The target is RlpA, a probable endolytic peptidoglycan transglycosylase from Bacteroidota.

Target sequence: MLTTRYIRNLTLLAGCLFCLCSCARKITESGKASYYADKFEGRRTASGEKFHQRKLTAAHRTLPFGTKVKVINLANGRSVKVRINDRGPFVQGRIIDLSKKGARKLGIINTGVAPVEIKYKKRK

Starting nanobody, numbered sequentially along the chain: QVQLQESGGGLVQAGGSLRLSCAASGRPISSLELGWYRQAPGKERELVATIFVNGVTLYADSVRGRFTIARDNAKNTVYLQMNSLNPEDTAVYYCNAIYNYGGGSDADEYWGQGTQVTVSS

Co-folded model of the target and the binder:
């Protein structure tokens, strides 16, 4: 009967493999989201890209440009993924400004602003 | 233009309660995103609570379950009920109002002068 010792060893190996695979941490930040007014269309963002309401992009105060962020609307449960290409918002309590495309997918066009969580992976 | 006047701050012992009030004029508060922020000495101003136009609320993690934001549209006043106060809640508390044009980042932001809350141990 080769069951108990073998099973215990497999459990330990599985635990070690699981630990070795946890290199990236998922970060959650809570606050308010809004979206860009149309007057910003075609202006250069802080990353040097032109801003377009039709692209899934956003502003954040500190995240590196190119960071992909999942935004969750806490009022309606909808979510959208956006790429950070700009700095801001600087209005207190706001943590992310979305393109209009992002805002439409998040369901905040009519309210203009909503409570959100944002989630992203921080590397190294 | 919106004007905001806070009241209700003061000295309170740990474990105690206070209710802050913020009277608004110039616009009905039913059209405003309303909030409370606080700033302790040497720290950045931080969000405490928000009530959105549609009645949805948002709280900082440090105050969730202890503080309640509410509004009385008839009195044009927003309140912050603060329960189970601890010394880390000591700060100047600011009323904030935002009128959002066009549903986005185009907004007018208004602040009160602040009211001191001091929680003694």
């Amino acid at each position: 009967m080769l069951t108990t010792r073998y099973i215990r060893n497999l459990t330990l190996l599985a635990g070690c493999l699981f630990c070795l695979c946890s290199c990236a941490r998922k970060i959650t930040e809570s606050g308010k989201a809004s979206y860009y007014a149309d007057k910003f269309e075609g202006r250069r963002t802080a990353s040097g890209e032109k801003f377009h309401q039709r692209k899934l992009t956003a502003a954040h105060r500190t995240l590196p440009f190119g960071t992909k962020v999942k935004v969750i609307n806490l009022a309606n449960g909808r979510s959208v993924k956006v790429r950070i290409n700009d700095r801001g918002p600087f209005v207190q309590g706001r943590i992310i400004d979305l393109s209009k495309k992002g805002a439409r997918k998040l369901g905040i066009i009519n309210t203009g602003v909503a409570p959100v969580e944002i989630k992203y992976k921080k590397r190294k | 233009q919106v004007q905001l006047q806070e009241s209700g701050g003061g000295l309170v012992q740990a474990g105690g309660s206070l209710r802050l009030s913020c009277a608004a004029s110039g616009r009905p508060i039913s059209s405003l995103e309303l909030g409370w922020y606080r700033q302790a000495p040497g720290k950045e101003r931080e969000l405490v609570a928000t009530i959105f136009v549609n009645g949805v609320t948002l709280y900082a993690d440090s105050v969730r379950g202890r503080f309640t934001i509410a509004r009385d549209n008839a009195k044009n006043t927003v309140y912050l009920q603060m329960n189970s106060l601890n010394p880390e809640d000591t700060a100047v508390y600011y009323c904030n109002a935002i009128y959002n044009y066009g549903g986005g980042s185009d907004a007018d932001e208004y602040w009160g002068q602040g009211t001191q809350v001091t929680v003694s141990s």

All structures here, and all gains or losses in binding, are computed rather than measured.

The first design combines T50P and F52Y in CDR2. Thr50 hydrogen-bonds to the target's Lys32, while Phe52 packs against that lysine, Val113, Ala114 and Pro115. Predicted binding drops sharply, and the starting nanobody remains the incumbent. No reliable pose emerges. Proline removes a hydroxyl and constrains the backbone, and tyrosine adds a polar group to a largely nonpolar contact, so either could be responsible.

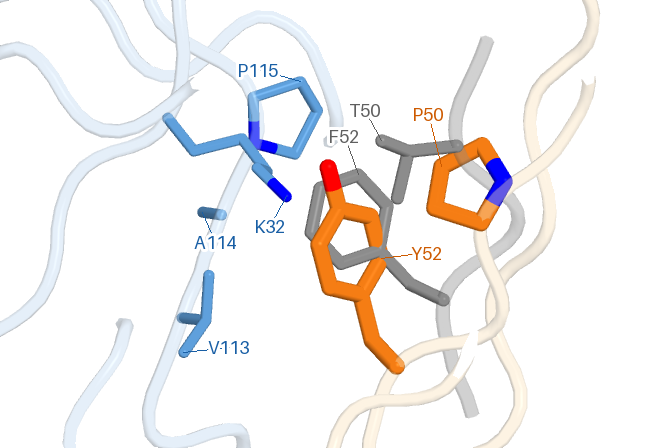
F52Y and T50P near target Lys32, Val113, Ala114 and Pro115, with old side chains gray, new ones orange and target residues blue. Only one of the repeated predictions is pictured each time, with dashes for its possible hydrogen bonds; the description keeps to bonds found in a majority of the models.

Next come V56G and D106V. Val56 in CDR2 rests on the target's Ala75 and Pro115, and Asp106 in CDR3 only grazes its Ala37 and Lys39. Compared with the incumbent, this binder gains predicted affinity, so both mutations carry forward. Gly56 makes no lasting contact, but Val106 packs against the target's Phe40. That hydrophobic contact plausibly outweighs the packing lost at 56.

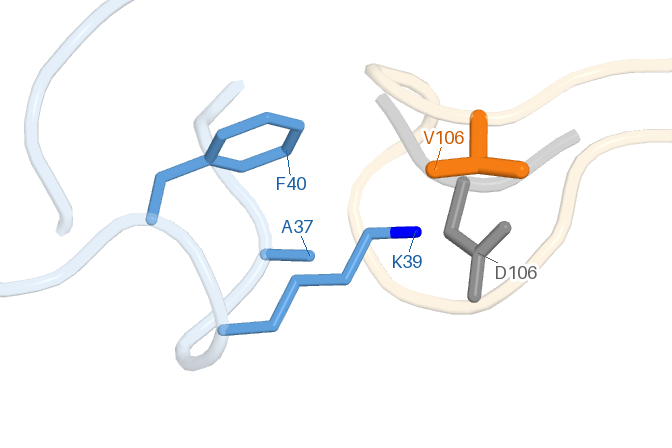
D106V beside target Ala37, Lys39 and Phe40.

G104L and S105R alter the middle of CDR3. Gly104's backbone hydrogen-bonds to the target's Arg94. Ser105 pairs backbone to backbone with target Tyr35, hydrogen-bonds to the main chain of Tyr35 and Ala37, and packs on Tyr36. The pair probably leaves the nanobody binding far less tightly, and is dropped. The model cannot place it with confidence, perhaps because a loop lying so close to the target's backbone has little room for long side chains.

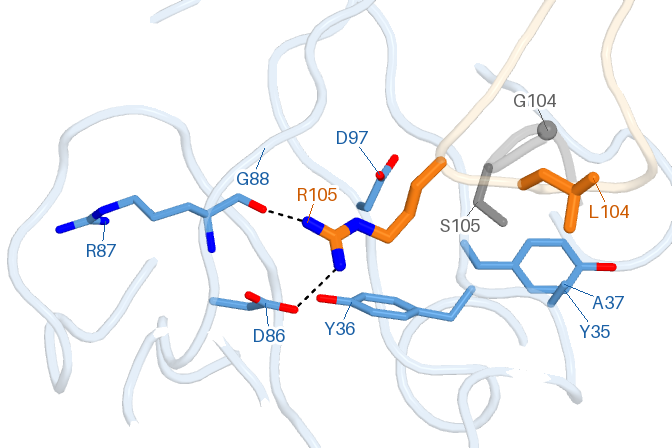
S105R and G104L, with target Tyr35, Tyr36, Ala37 and nearby residues.

Another design pairs E33K with G102P. Glu33 in CDR1 forms salt bridges with the target's Lys32 and Arg94, whereas Gly102 in CDR3 just brushes its Gly112. Modeling suggests much looser binding, so the incumbent stays. There is no dependable pose to inspect. A lysine facing these positive residues would turn attraction into repulsion, though proline could also distort CDR3.

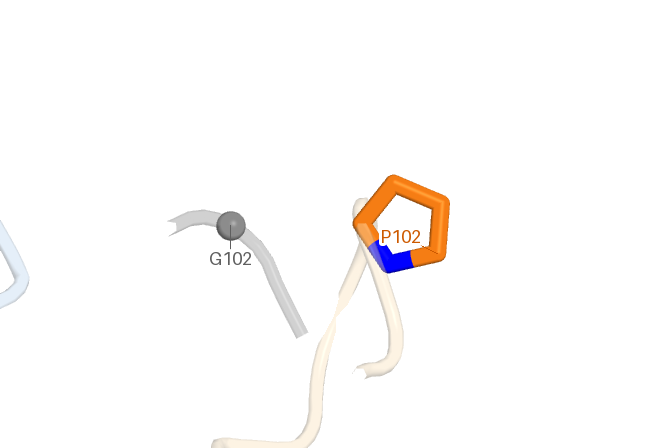
G102P laid onto the earlier design's pose, with no target residue close enough to draw.

N100S and G103A are both in CDR3, where Asn100 hydrogen-bonds to the target's Arg94 and Gly103 makes a main-chain hydrogen bond with its Tyr35. The modeled complex is strongly destabilized, and neither mutation is kept. The binding geometry is uncertain. Serine may be too short to reach the arginine, and even a methyl group may disturb a backbone shape that suits glycine.

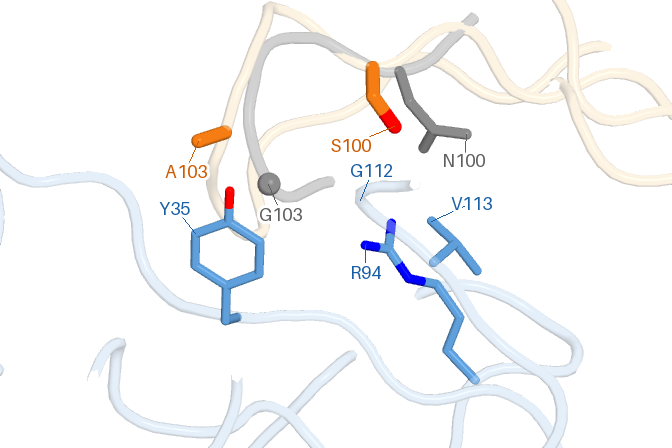
G103A and N100S near target Tyr35, Arg94, Gly112 and Val113.

N54D and I98K each introduce a charge. Asn54 in CDR2 lightly touches the target's Thr111, and Ile98 in CDR3 packs on its Val91. Predicted binding heads steeply downward, leaving the incumbent in place. No convincing pose is found. Lysine seems a poor match for a nonpolar contact close to the target's Arg94, but the aspartate may contribute too.

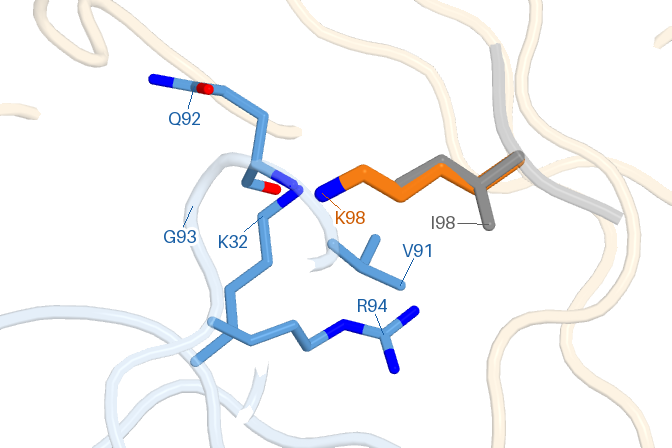
I98K laid onto the earlier design's pose, near target Val91, Gln92 and Arg94.

Back in CDR2, the mutations are T50S and L58M. Thr50 both packs on and hydrogen-bonds to the target's Lys32, and Leu58 lies against its Pro115. This binder shows higher predicted affinity and becomes the incumbent. Ser50 keeps the hydrogen bond but gives up the packing, while Met58 reaches across the target's Gly31, Lys32 and Pro115. The smaller serine may make room for flexible methionine to cover more surface.

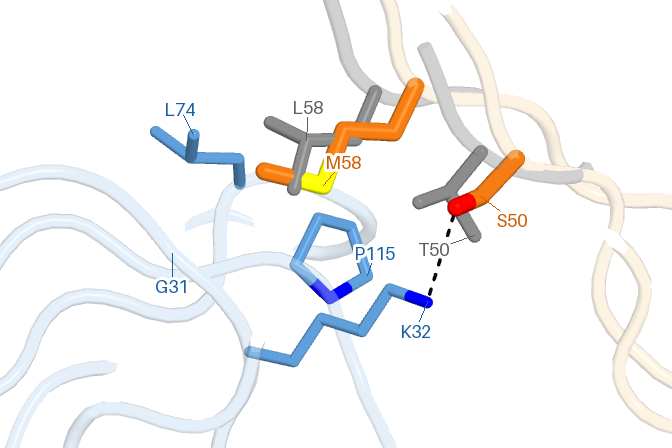
L58M and T50S beside target Gly31, Lys32, Leu74 and Pro115.

G104R comes with E109S, also in CDR3. Gly104 has its backbone bond to the target's Arg94, and Glu109 hydrogen-bonds to the backbone of target Gln92. Together they probably weaken binding a great deal, and are discarded. The model settles on no trustworthy pose. Arginine brings bulk and positive charge near the target's own arginine, and serine probably lacks glutamate's reach.

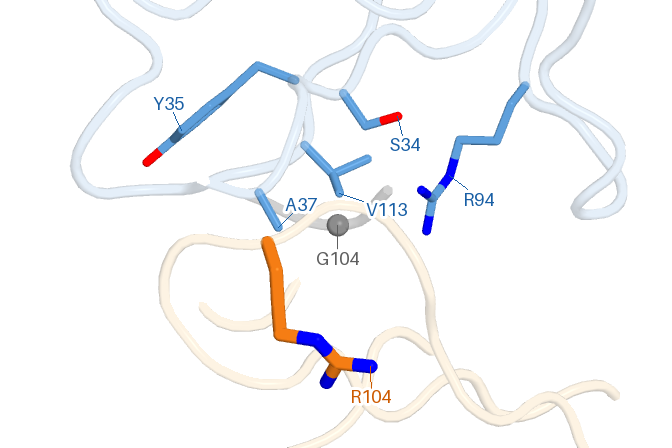
G104R laid onto the earlier design's pose, near target Ser34, Tyr35, Ala37 and Arg94.

G56V restores the original residue, alongside I98V. In the incumbent, Gly56 has no steady partner, and Ile98 only skims the target's Val91, Gln92 and Arg94. The model suggests tighter binding, and this design takes over. Val56 again packs on the target's Ala75 and Pro115, and Val98 settles against its Val91. Both nonpolar contacts may help, and their recovery hints that glycine was a passenger in the earlier gain.

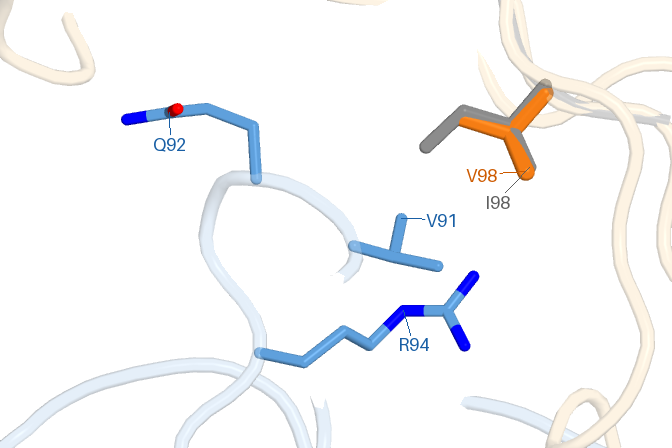
I98V beside target Val91, Gln92 and Arg94.

V98A and G102R follow. Val98 packs on the target's Val91, while Gly102 has only a glancing contact with its Gly112. In the model the complex is destabilized, so the incumbent holds. Ala98 loses steady contact, and Arg102 merely brushes target Ala37. Alanine is probably too short, and the arginine offers little in return.

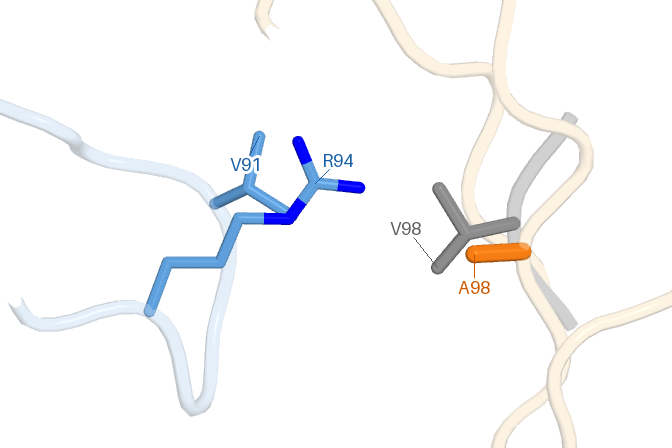
V98A near target Val91 and Arg94.

The next pair is G104T and E109D. Gly104 bonds to the target's Arg94, and Glu109 packs on its Val91 while hydrogen-bonding to the Gln92 backbone. The predicted direction for binding is down, and the pair is set aside. Thr104 now makes a backbone hydrogen bond to target Ser34 and packs along Tyr35, Tyr36 and Ala37, but the shorter Asp109 loses its hold. The binder's Gly103 also loses its bond to Tyr35, and Ser105 its contacts with Tyr36 and Ala37. Threonine's new contacts appear to come at its neighbors' expense.

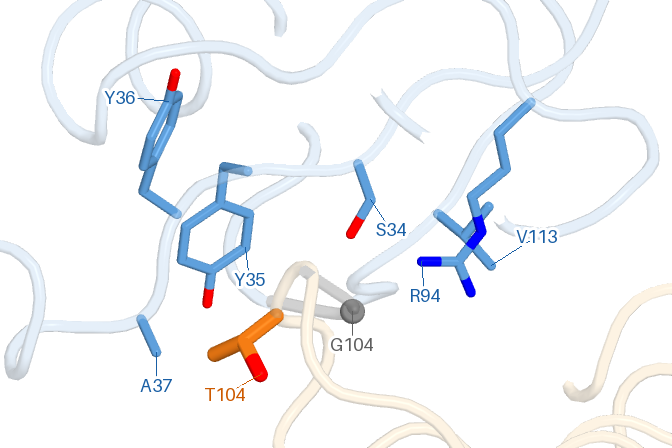
G104T with target Ser34, Tyr35, Tyr36, Ala37 and Arg94.

V106D, another reversion, is paired with A107V. Val106 packs on the target's Phe40, and Ala107 hardly touches its Val91. Against the incumbent, the binder loses predicted affinity and is not kept. Asp106 forms a salt bridge with target Lys39, while Val107 makes only faint contacts. The binder's Glu33 picks up packing on Val113, but Val98 leaves Val91 and Gly103 loses its bond to Tyr35. The salt bridge may be a poor trade for covering Phe40, though Val107 could also be shifting the loop.

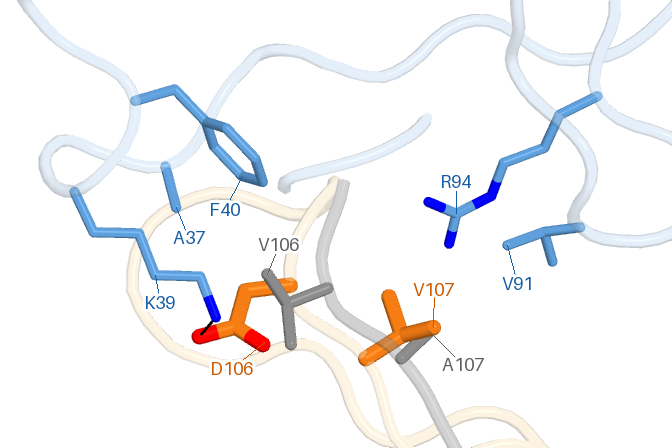
V106D and A107V near target Lys39, Phe40, Val91 and Arg94.

G103E and G104R replace the adjacent glycines whose backbones bond to the target's Tyr35 and Arg94, respectively. This probably leaves binding far weaker, so the incumbent stands. Glu103 packs on target Ala37 and Arg104 on Tyr35, but the glycines' hydrogen bonds are gone. Ser105 also loses a bond to Tyr35, and Val98 its packing on Val91. The added side chains seem to push the loop out of register.

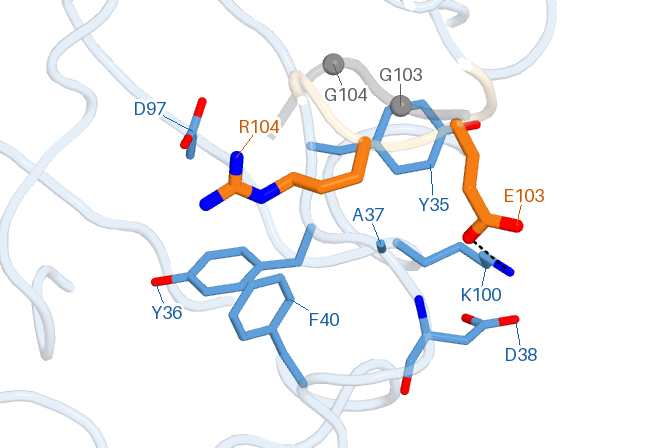
G104R and G103E near target Tyr35, Tyr36, Ala37 and Asp38.

S50V and V56I return to CDR2, where Ser50 hydrogen-bonds to the target's Lys32 and Val56 packs on its Ala75 and Pro115. The modeled complex suggests looser binding, and neither is retained. Ile56 keeps the same partners. Val50 packs on Lys32 but cannot hydrogen-bond to it, and the binder's Met58 loses contact with that lysine. The missing hydroxyl is the likelier cause.

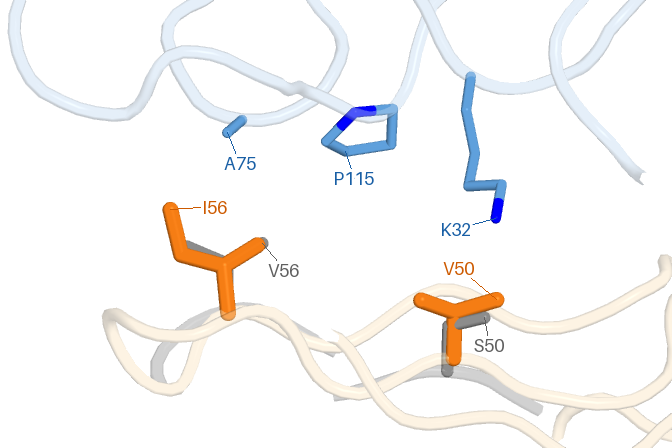
V56I and S50V beside target Lys32, Ala75 and Pro115.

N100Y and S105W put aromatic rings into CDR3. Asn100 bonds to the target's Arg94, and Ser105 lies along its Tyr35, Tyr36 and Ala37. The computed complex is greatly destabilized, and the incumbent is unchanged. No pose is reliable. The rings are probably too large for sites where small polar residues make close hydrogen bonds.

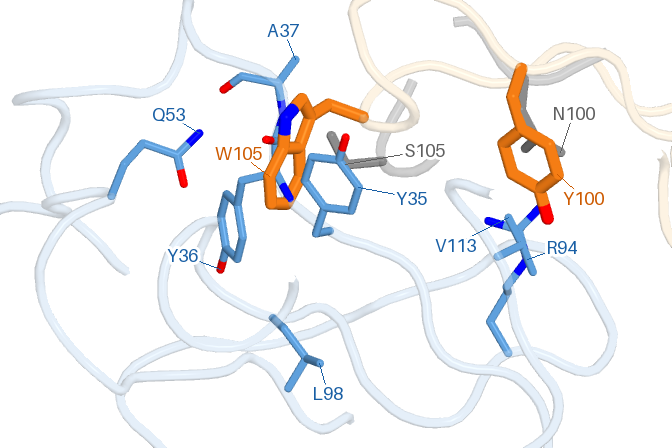
S105W and N100Y laid onto the earlier design's pose, near target Tyr35, Tyr36, Ala37 and Arg94.

G103F and V106W replace the glycine bonded to the target's Tyr35 and the valine resting on its Phe40. Predicted binding falls a long way, so both are dropped. Phe103 scarcely touches target Tyr35 and Ala37, and Trp106 only grazes Lys39. The binder's Gly104 loses its bond to Arg94, while Ser105 loses a bond to Tyr35 and its packing on Tyr36. The extra bulk apparently pries the loop away.

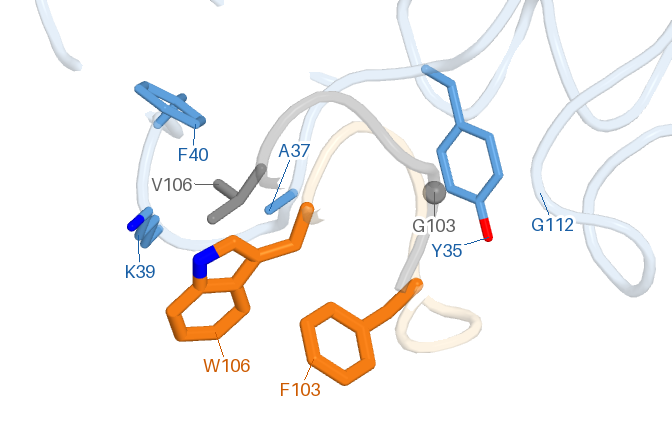
G103F and V106W near target Tyr35, Ala37, Lys39 and Phe40.

The best design overall carries T50S, L58M, I98V and D106V, with Val56 restored. It has a confidently modeled interface and is predicted to bind far better than the starting nanobody.

Its sequence: QVQLQESGGGLVQAGGSLRLSCAASGRPISSLELGWYRQAPGKERELVASIFVNGVTMYADSVRGRFTIARDNAKNTVYLQMNSLNPEDTAVYYCNAVYNYGGGSVADEYWGQGTQVTVSS

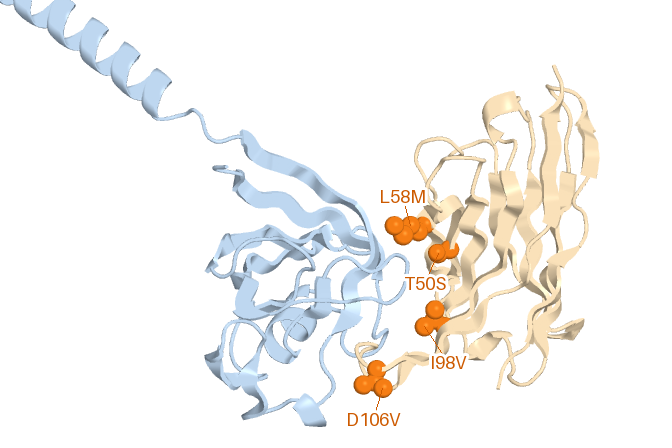
The whole final complex, with the target pale blue, the binder pale orange and side chains that differ from the start as orange spheres.

The predictions favor a compact CDR3 that keeps Gly103, Gly104 and Ser105 for hydrogen bonding with the target's Tyr35, Ala37 and Arg94. They also favor polar partners of the right reach: Glu33 for target Lys32 and Arg94, a small hydroxyl at 50 for Lys32, Asn100 for Arg94, and Glu109 for the Gln92 backbone.

Around these, the preferred contacts are mostly nonpolar. Val106 sits on target Phe40 and Val98 on Val91, Phe52, Val56 and Met58 cluster around target Pro115, and framework Tyr37 and Trp111 pack on target Gln92. Since every design changes a pair of residues, individual preferences remain inferences. Still, the predictions argue against enlarging positions 103 to 105, placing positive charge near the target's Lys32 or Arg94, and giving up hydrogen bonds for extra bulk.